Substitutions in a minibinder against a Parcubacteria DUF5615 protein

The binder covered a surface near the C-terminus of the target, a DUF5615 domain-containing protein from the Parcubacteria group. This surface comprised a helical stretch bearing both charged and nonpolar side chains, and a neighboring strand with backbone available for pairing. Every structure and binding outcome described here was computed, not measured.

Target sequence: MMKLQFLLDANISPETAIFLRSFGFEVKSLIEAGLGGINDAEVAKIAEREKRVIITFDLDFGEMYYFASKKKFGVMVLRFDDQRVETVNAVLKRFFETGRTVLTRRSRKLIILTETEMRIIE

Starting binder sequence: QLREFLDRLMEYLRENGIEYTVDSVDEERNEAYLTVDSSEDDDVELYVRIYYDGDDLFLRVRPRRRSQ

Backbone model:
């Protein structure tokens, strides 16, 4: 009934795509797709067309969502001090173990995730 | 709102066989605390704080290794 699909921006490791798939998510990685060089507007078009939530380190997607959006796609912006893939996967795992249901009705929201907190912006 | 989200979270946890305890619910402050078993490590529990500030939902998750 609820289907969550992710689009990993080029600044997110393909290892995170592998991790998220092991959690049962449908995931597209721009790096795996050979699309690492496309710009933010092109990424947003893919996310809207394919109904995917973008995962990125890039704050510009938060600004794009906030100022240009009719909430056409969801964005999760990772605000981590440590961007190593091991840390990224550990934080995502922790939040998805308990907070996965947060996302099932919020697929078009802006989400800010830190190492300790998830904020869903309405 | 807090109660509606908490109901959905508890339904998700129950349907997936994840054990949890609702430690407190404060509807006036729009917050709840839960302790949730980690699905990966039987020795780890997750302390979960859920609260609303205006329309924004916040979820804090802190892992803790069980005491003996």
């Amino acid at each position: 009934m609820m289907k969550l699909q992710f689009l990993l921006d080029a600044n997110i490791s393909p290892e995170t795509a592998i991790f998220l798939r092991s959690f049962g998510f449908e995931v597209k990685s721009l790096i795996e797709a050979g699309l690492g060089g496309i710009n933010d507007a092109e990424v947003a078009k893919i996310a809207e067309r394919e109904k995917r939530v973008i995962i990125t380190f890039d704050l510009d997607f938060g600004e794009m969502y906030y100022f240009a959006s009719k909430k056409k796609f969801g964005v999760m912006v990772l605000r981590f001090d440590d961007q190593r893939v091991e840390t990224v996967n550990a934080v995502l795992k922790r939040f998805f173990e308990t907070g996965r249901t947060v996302l099932t009705r919020r697929s078009r929201k802006l989400i800010i995730l830190t190492e300790t907190e998830m904020r869903i912006i309405e | 709102q807090l109660r509606e989200f908490l109901d959905r979270l508890m339904e998700y946890l129950r349907e997936n066989g994840i054990e949890y305890t609702v430690d407190s619910v404060d509807e006036e402050r729009n917050e709840a605390y839960l302790t949730v078993d980690s699905s990966e490590d039987d020795d780890v529990e997750l302390y979960v704080r859920i609260y609303y500030d205006g329309d924004d939902l916040f979820l804090r998750v802190r892992p803790r290794r069980r005491s003996q």

The 68-residue binder laid its first helix against the target's helical stretch and paired its fourth strand with target Met118 and Ile120. Below, residues numbered above 68 belong to the target, and all others belong to the binder unless stated. The starting design served as the initial running best.

The first mutant combined L59M and R62I in the fourth strand. Leu59 had touched target Phe95 and paired with the Met118 backbone, while Arg62 had no steady contact. In the prediction, the mutant seemed to bind more strongly than the start, and it became the running best. Met59 kept the pairing and lay against Thr98 and Gly99, and Ile62 met Thr116. Added nonpolar contact may have helped, but neither substitution could be credited alone.

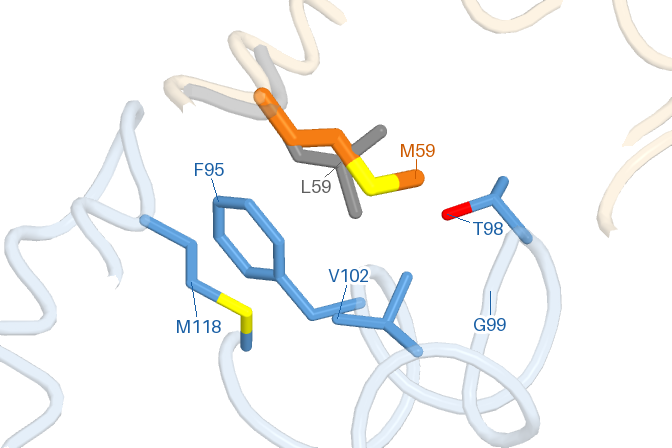
L59M is shown with the old side chain in gray, the new one in orange, and target Phe95, Thr98, Gly99, Val102 and Met118 in blue. Here and below, any dashes link polar atoms that lie close in one sampled model; the text goes by what most predictions agree on, which may be fewer bonds.

Y51K, L57E, M59Q and V61H were made together. Tyr51 had hydrogen-bonded to target Glu117, while Leu57, Met59 and Val61 had paired with the target's backbone and touched Ile120, Thr98 and Phe95, respectively. According to the prediction, these substitutions made the binder far worse at holding the target. It could not be placed reliably, so its contacts were unknown. Making the strand's greasy face polar probably raised the cost of burying it.

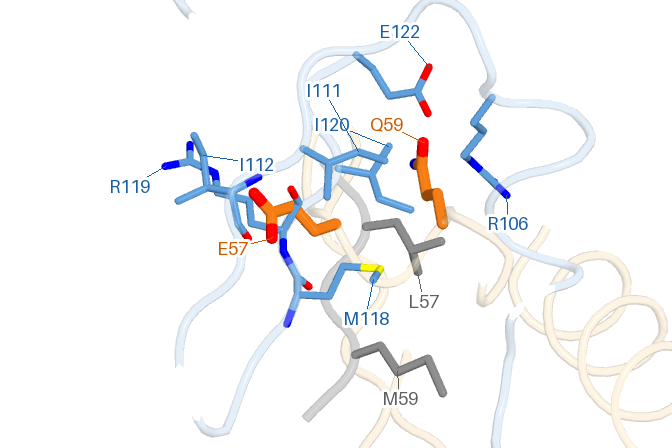
L57E and M59Q are shown near target Arg106, Met118 and Ile120, with the mutant laid onto the earlier design's pose.

Two changes were then made to the binder: S38K in a loop and Y52W in the third strand. Ser38 had grazed target Glu97, and Tyr52 had grazed Arg106. The predicted outcome for binding was a decline. Lys38 rested against Glu97 without a salt bridge, Trp52 made no lasting contact, and Ser39 lost its hydrogen bonds to Glu97. The longer lysine may have disturbed the loop, although it was not tested separately.

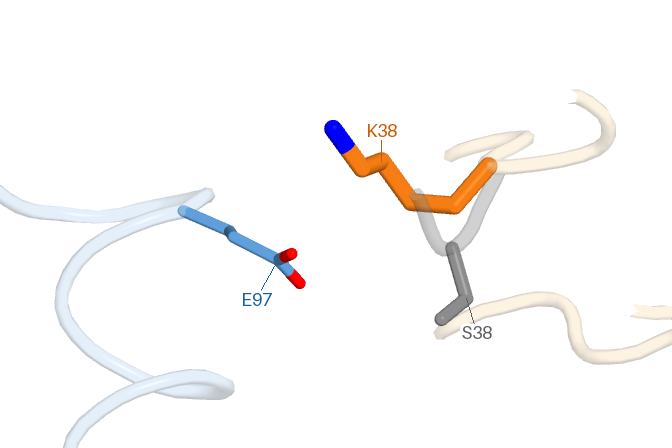
S38K is shown beside target Glu97.

L13E and V48T replaced a helix residue that had brushed target Glu97 and Thr98 and a strand residue that had brushed Thr98. They yielded a binder predicted to grip the target less firmly than the running best. Thr48 touched Thr98, but Glu13 found no steady partner, and Tyr12 lost contact with Arg100. A carboxylate near Glu97 may have been unfavorable, as may the loss of nonpolar surface at either position.

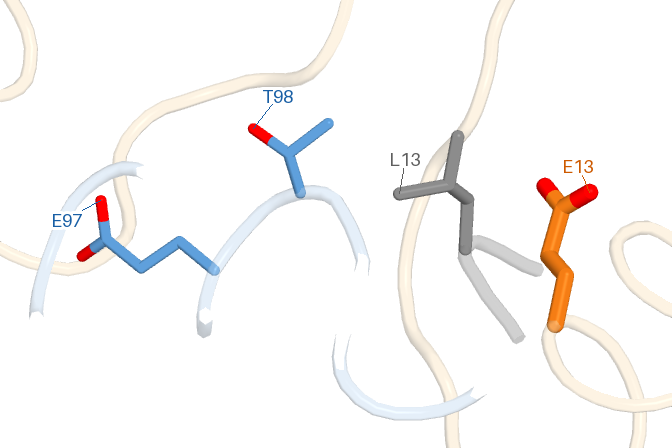
L13E is shown with target Glu97 and Thr98.

L13K placed a positive charge at the same site, where leucine had only skimmed Glu97 and Thr98. Under this substitution, predicted binding was worse. Lys13 made equally faint contact, while the bond from Ser39 to Glu97 and the contact of Met59 with Thr98 disappeared. With the preceding mutant, this suggested that the site suited neither charge.

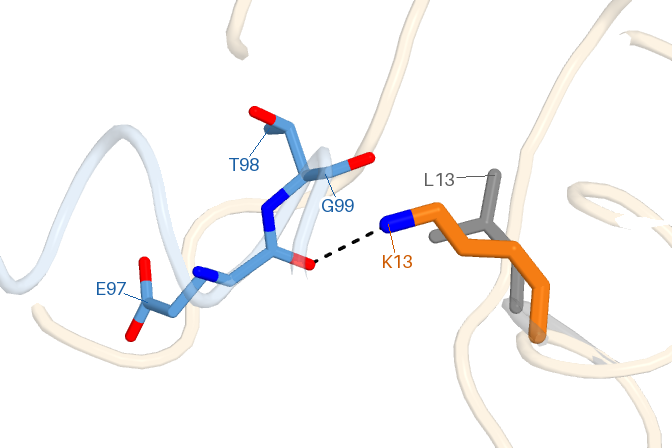
L13K is shown with target Glu97, Thr98 and Gly99.

R8E reversed the charge of a helix residue that had lain against target Arg105, itself positive. The mutant seemed, in the model, to bind more strongly than the running best, and it was carried forward. Glu8 formed salt bridges with Arg105 and Arg106. Exchanging repulsion for attraction was the likely reason.

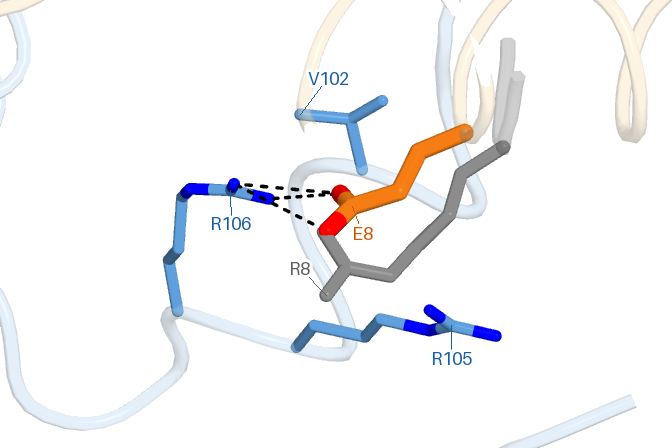
R8E is shown with target Val102, Arg105 and Arg106.

L13Y replaced the leucine, still in only faint contact with target Thr98, with an aromatic residue. According to the prediction, it made the binder better at holding the target, and it was retained. Tyr13 lay against Thr98 and hydrogen-bonded to its backbone. Val48 and Val61 also gained contact with Thr98, and Met59 with Phe95, although Glu8 lost its bridge to Arg105. A large, uncharged ring with a polar tip apparently filled space that leucine had left open.

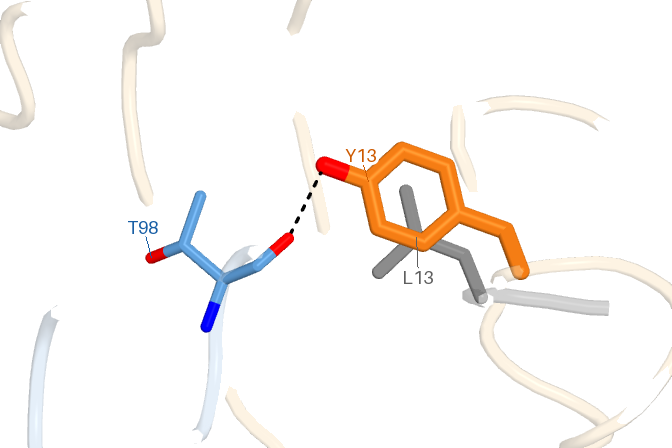
L13Y is shown beside target Thr98.

The next changes were F5L, Y12I, Y51S and R60F. In the helix, Phe5 had touched target Val102 and Arg106, and Tyr12 had covered Gly99, Arg100 and Thr101. In the strands, Tyr51 had grazed Glu117, and Arg60 had touched Thr116 and Glu117. The predicted outcome was a steep decline in binding. Leu5 kept only Val102, Ile12 scarcely reached Thr101, and Ser51 had no steady partner, while Phe60 kept the arginine's contacts. Losing the broad Tyr12 ring was a plausible cause, but was not isolated.

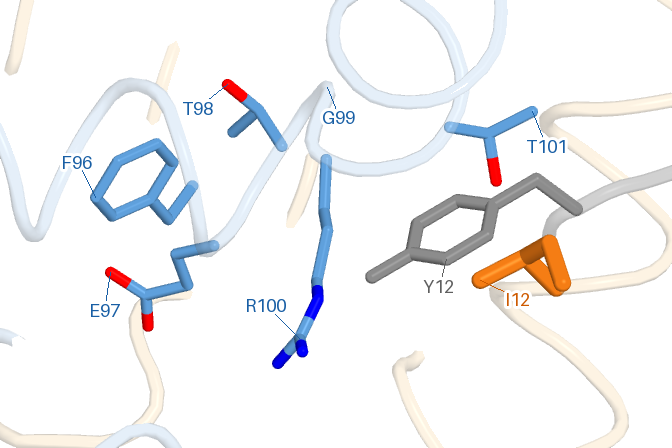
Y12I is shown with target residues Phe96 through Thr101.

D56H altered a fourth-strand residue that had formed a salt bridge with target Arg119, touched Ile121 and hydrogen-bonded to the Glu122 backbone. It yielded a binder expected to grip less firmly than the running best. His56 touched Arg119 and Ile121 but made neither polar bond, which suggested that the carboxylate mattered.

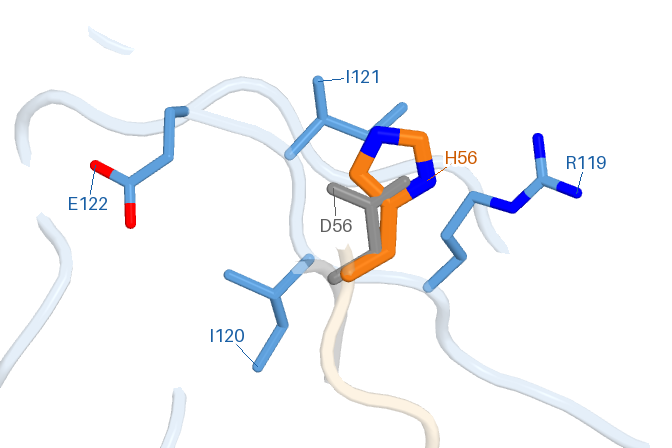
D56H is shown with target Arg119, Ile120, Ile121 and Glu122.

E8S, E11Y, R60Q and V61D were combined. Glu8 and Glu11 had formed salt bridges with target Arg106 and Arg105, respectively. Arg60 had touched Thr116 and Glu117, and Val61 had nestled among Arg94, Phe95 and Thr98. Under these substitutions, predicted binding was far worse. Both helix salt bridges vanished, as did the loop's backbone bonds to Glu97. Gln60 hydrogen-bonded to Glu117 and Asp61 bridged to Arg94, but these gains apparently could not offset the losses and the placement of a charge against Phe95.

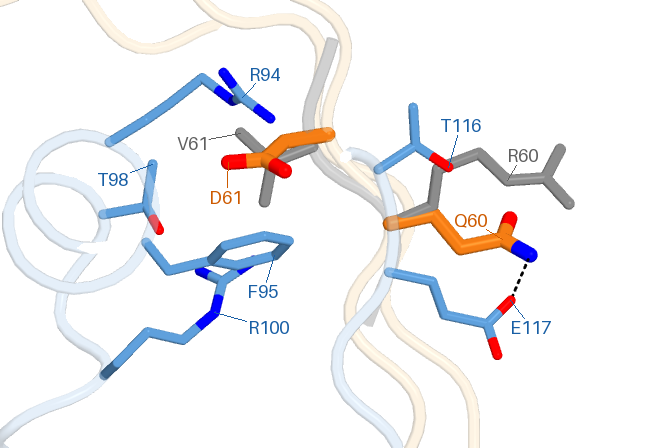
V61D and R60Q are shown with target Arg94, Phe95, Thr98, Thr116 and Glu117.

Another mutant carried Q1R, E40L, M59L and I62E. Gln1 had no steady contact, Glu40 had bonded to target Lys93 and Glu97, Met59 had touched Phe95, Thr98 and Val102, and Ile62 had touched Thr116. It seemed from the prediction to bind about as strongly as the running best, which was kept. Leu40 lay against Lys93 and Glu97, Leu59 retained Thr98 and its backbone pairing, and Arg1 and Glu62 had no lasting partners. The lost contacts were either minor or offset by gains such as a hydrogen bond from Tyr51 to Glu117.

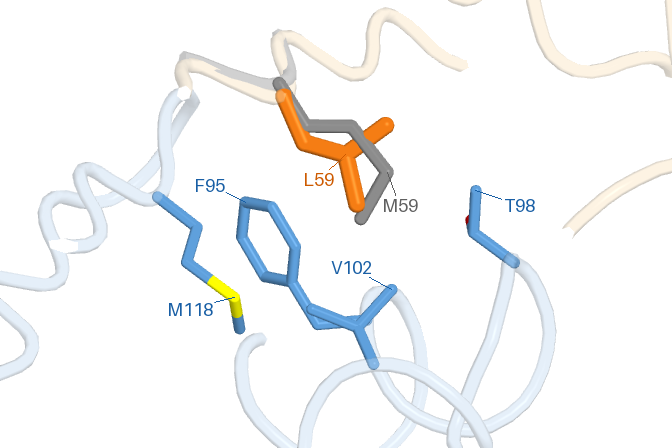
M59L is shown with target Phe95, Thr98, Val102 and Met118.

Y13H and I18Y replaced the tyrosine bonded to the target Thr98 backbone and a loop residue that had grazed Glu97. According to the prediction, they made the binder worse at holding the target. His13 kept both the bond and the contact with Thr98, and Tyr18 still only grazed Glu97. The contacts did not explain the decline.

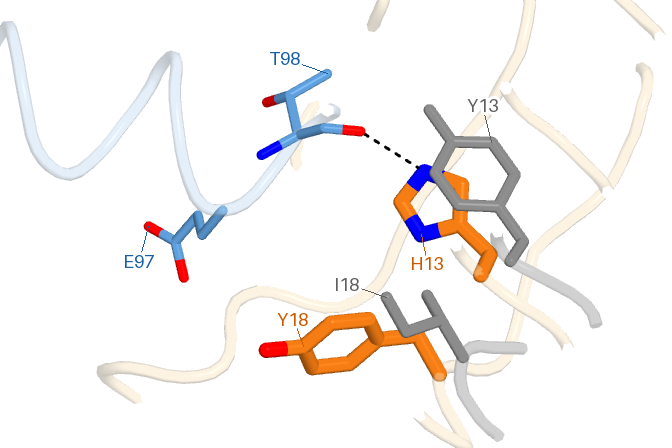
Y13H and I18Y are shown with target Glu97 and Thr98.

A single change was made in a binder loop: E40Y. Glu40 had formed a salt bridge with target Lys93 and a backbone hydrogen bond to Glu97. The predicted outcome for binding was essentially no change, and the running best stood. Tyr40 lost those bonds but lay against Lys93, Glu97 and the target's Phe23, so broader packing may have balanced the loss.

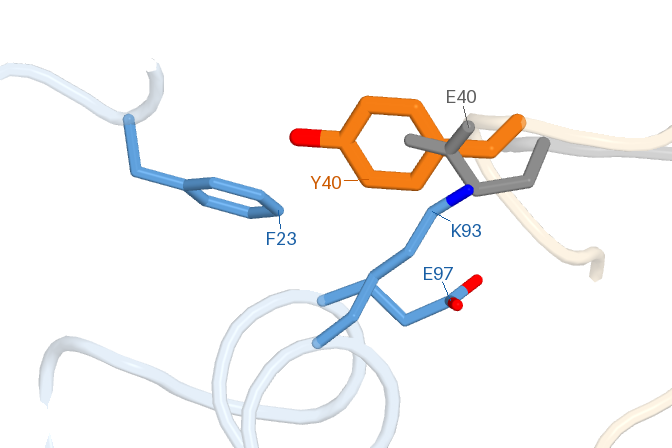
E40Y is shown with target Phe23, Lys93 and Glu97.

V61Q replaced the valine seated among target Arg94, Phe95 and Thr98. It yielded a binder predicted to grip far less firmly than the running best. Gln61 hydrogen-bonded to Arg94 and Thr98 and kept the backbone pairing with Thr116, but Ser39 and Glu40 lost their backbone bonds to Glu97. A longer, polar side chain probably fitted this site poorly despite its new bonds.

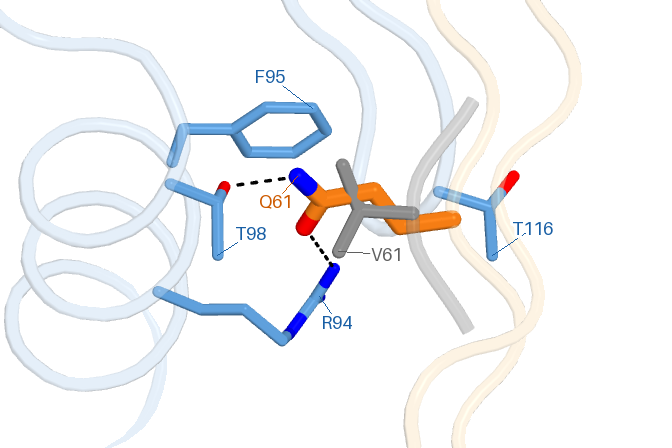
V61Q is shown with target Arg94, Phe95, Thr98 and Thr116.

M59L was then tested alone, removing the methionine that had touched target Phe95, Thr98 and Val102. Under this substitution, predicted binding was largely unaffected, and methionine was kept. Leu59 retained only the backbone pairing with Met118, suggesting that methionine's extra reach contributed little in this background.

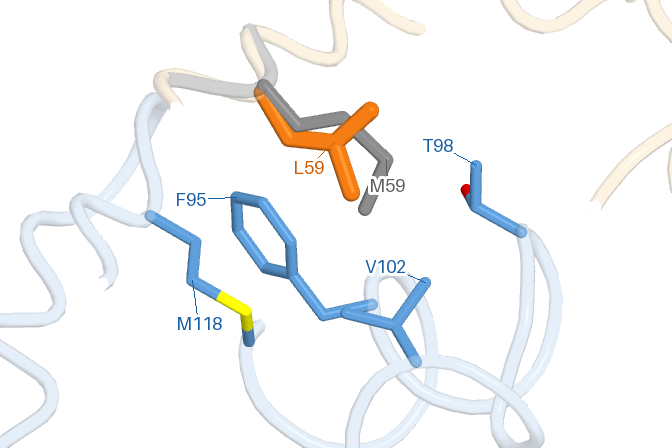
M59L is shown on its own with target Phe95, Thr98, Val102 and Met118.

F5V, E40Y, L46F and R66K were introduced together. Phe5 had touched target Val102 and Arg106, Glu40 had bonded to Lys93 and Glu97, Leu46 in the third strand had touched Glu97, and Arg66 had no steady contact. The modelled mutant seemed to bind more strongly than the running best and replaced it. Phe46 spread across Arg94, Glu97 and Thr98, and Tyr40 again reached the target's Phe23. Val5 made only faint contact, but Leu9 now met Val102 and Leu57 met Arg106, while Lys66 remained without a partner. Since E40Y alone had been neutral, the larger Phe46 was a plausible but unproven source of the gain.

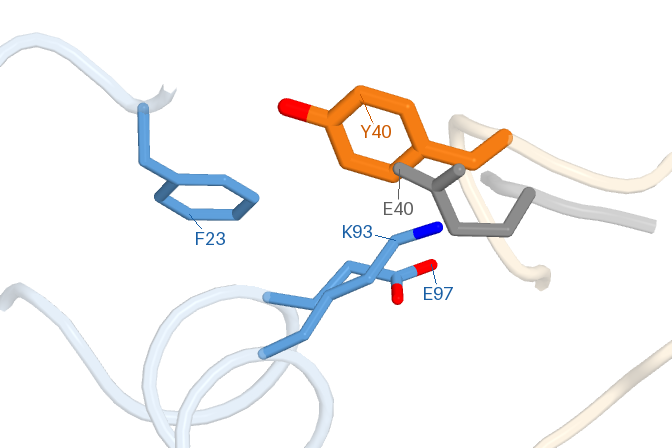
E40Y is shown with target Phe23, Lys93 and Glu97.

M59I put a branched side chain where methionine had touched target Thr98, Gly99 and Met118. According to the prediction, it made the binder no better or worse at holding the target, and it was not adopted. Ile59 touched Val102 instead and kept the backbone pairing. The position appeared tolerant of similarly sized hydrophobic residues.

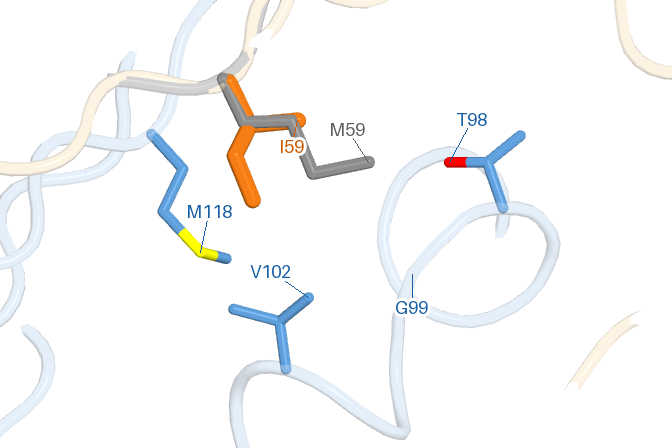
M59I is shown with target Thr98, Gly99, Val102 and Met118.

A further change was made to the binder: V61H, at the valine contacting target Arg94, Phe95 and Thr98. The predicted outcome for binding was a decline. His61 hydrogen-bonded to Arg94 but lost Thr98, and Ile62 lost Thr116. As with glutamine and aspartate, a new polar bond apparently did not compensate for the valine's compact, nonpolar fit.

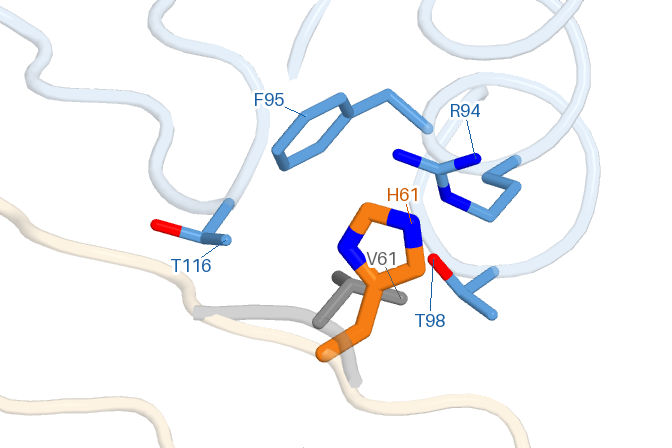
V61H is shown with target Arg94, Phe95, Thr98 and Thr116.

The best design overall carried F5V, R8E, L13Y, E40Y, L46F, L59M, R62I and R66K. It was predicted to bind far better than the start, with a confidently modelled interface.

Final binder sequence: QLREVLDELMEYYRENGIEYTVDSVDEERNEAYLTVDSSYDDDVEFYVRIYYDGDDLFMRVIPRRKSQ

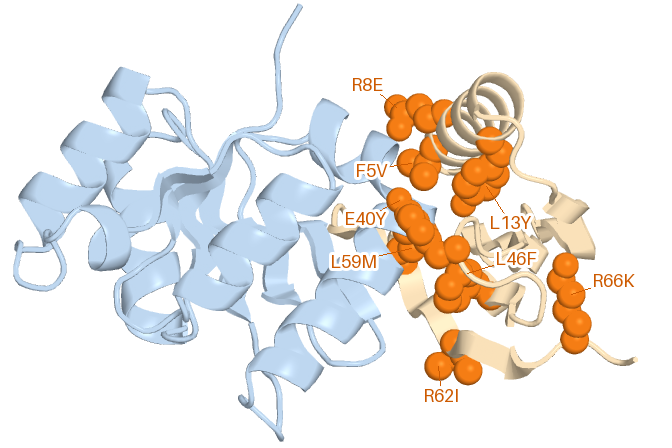
The final complex is shown with the target in pale blue, the binder in pale orange, and side chains that differ from the start as orange spheres.

Overall, the predictions favored a binder strand paired with target Thr116, Met118 and Ile120 and presenting hydrophobic side chains at binder positions 57, 59 and 61. Position 59 accepted methionine, leucine or isoleucine, whereas valine outperformed every polar residue tried at 61. They also favored acidic residues at binder position 8, facing Arg105 and Arg106, and at 56, facing Arg119. Tyr13 was favored against Thr98, with less direct support for aromatic rings at binder positions 12 and 46, while position 40 was permissive. The predictions argued against a positive charge facing Arg105, either charge at position 13, and polar residues on the strand's buried face, even when these formed new hydrogen bonds or salt bridges.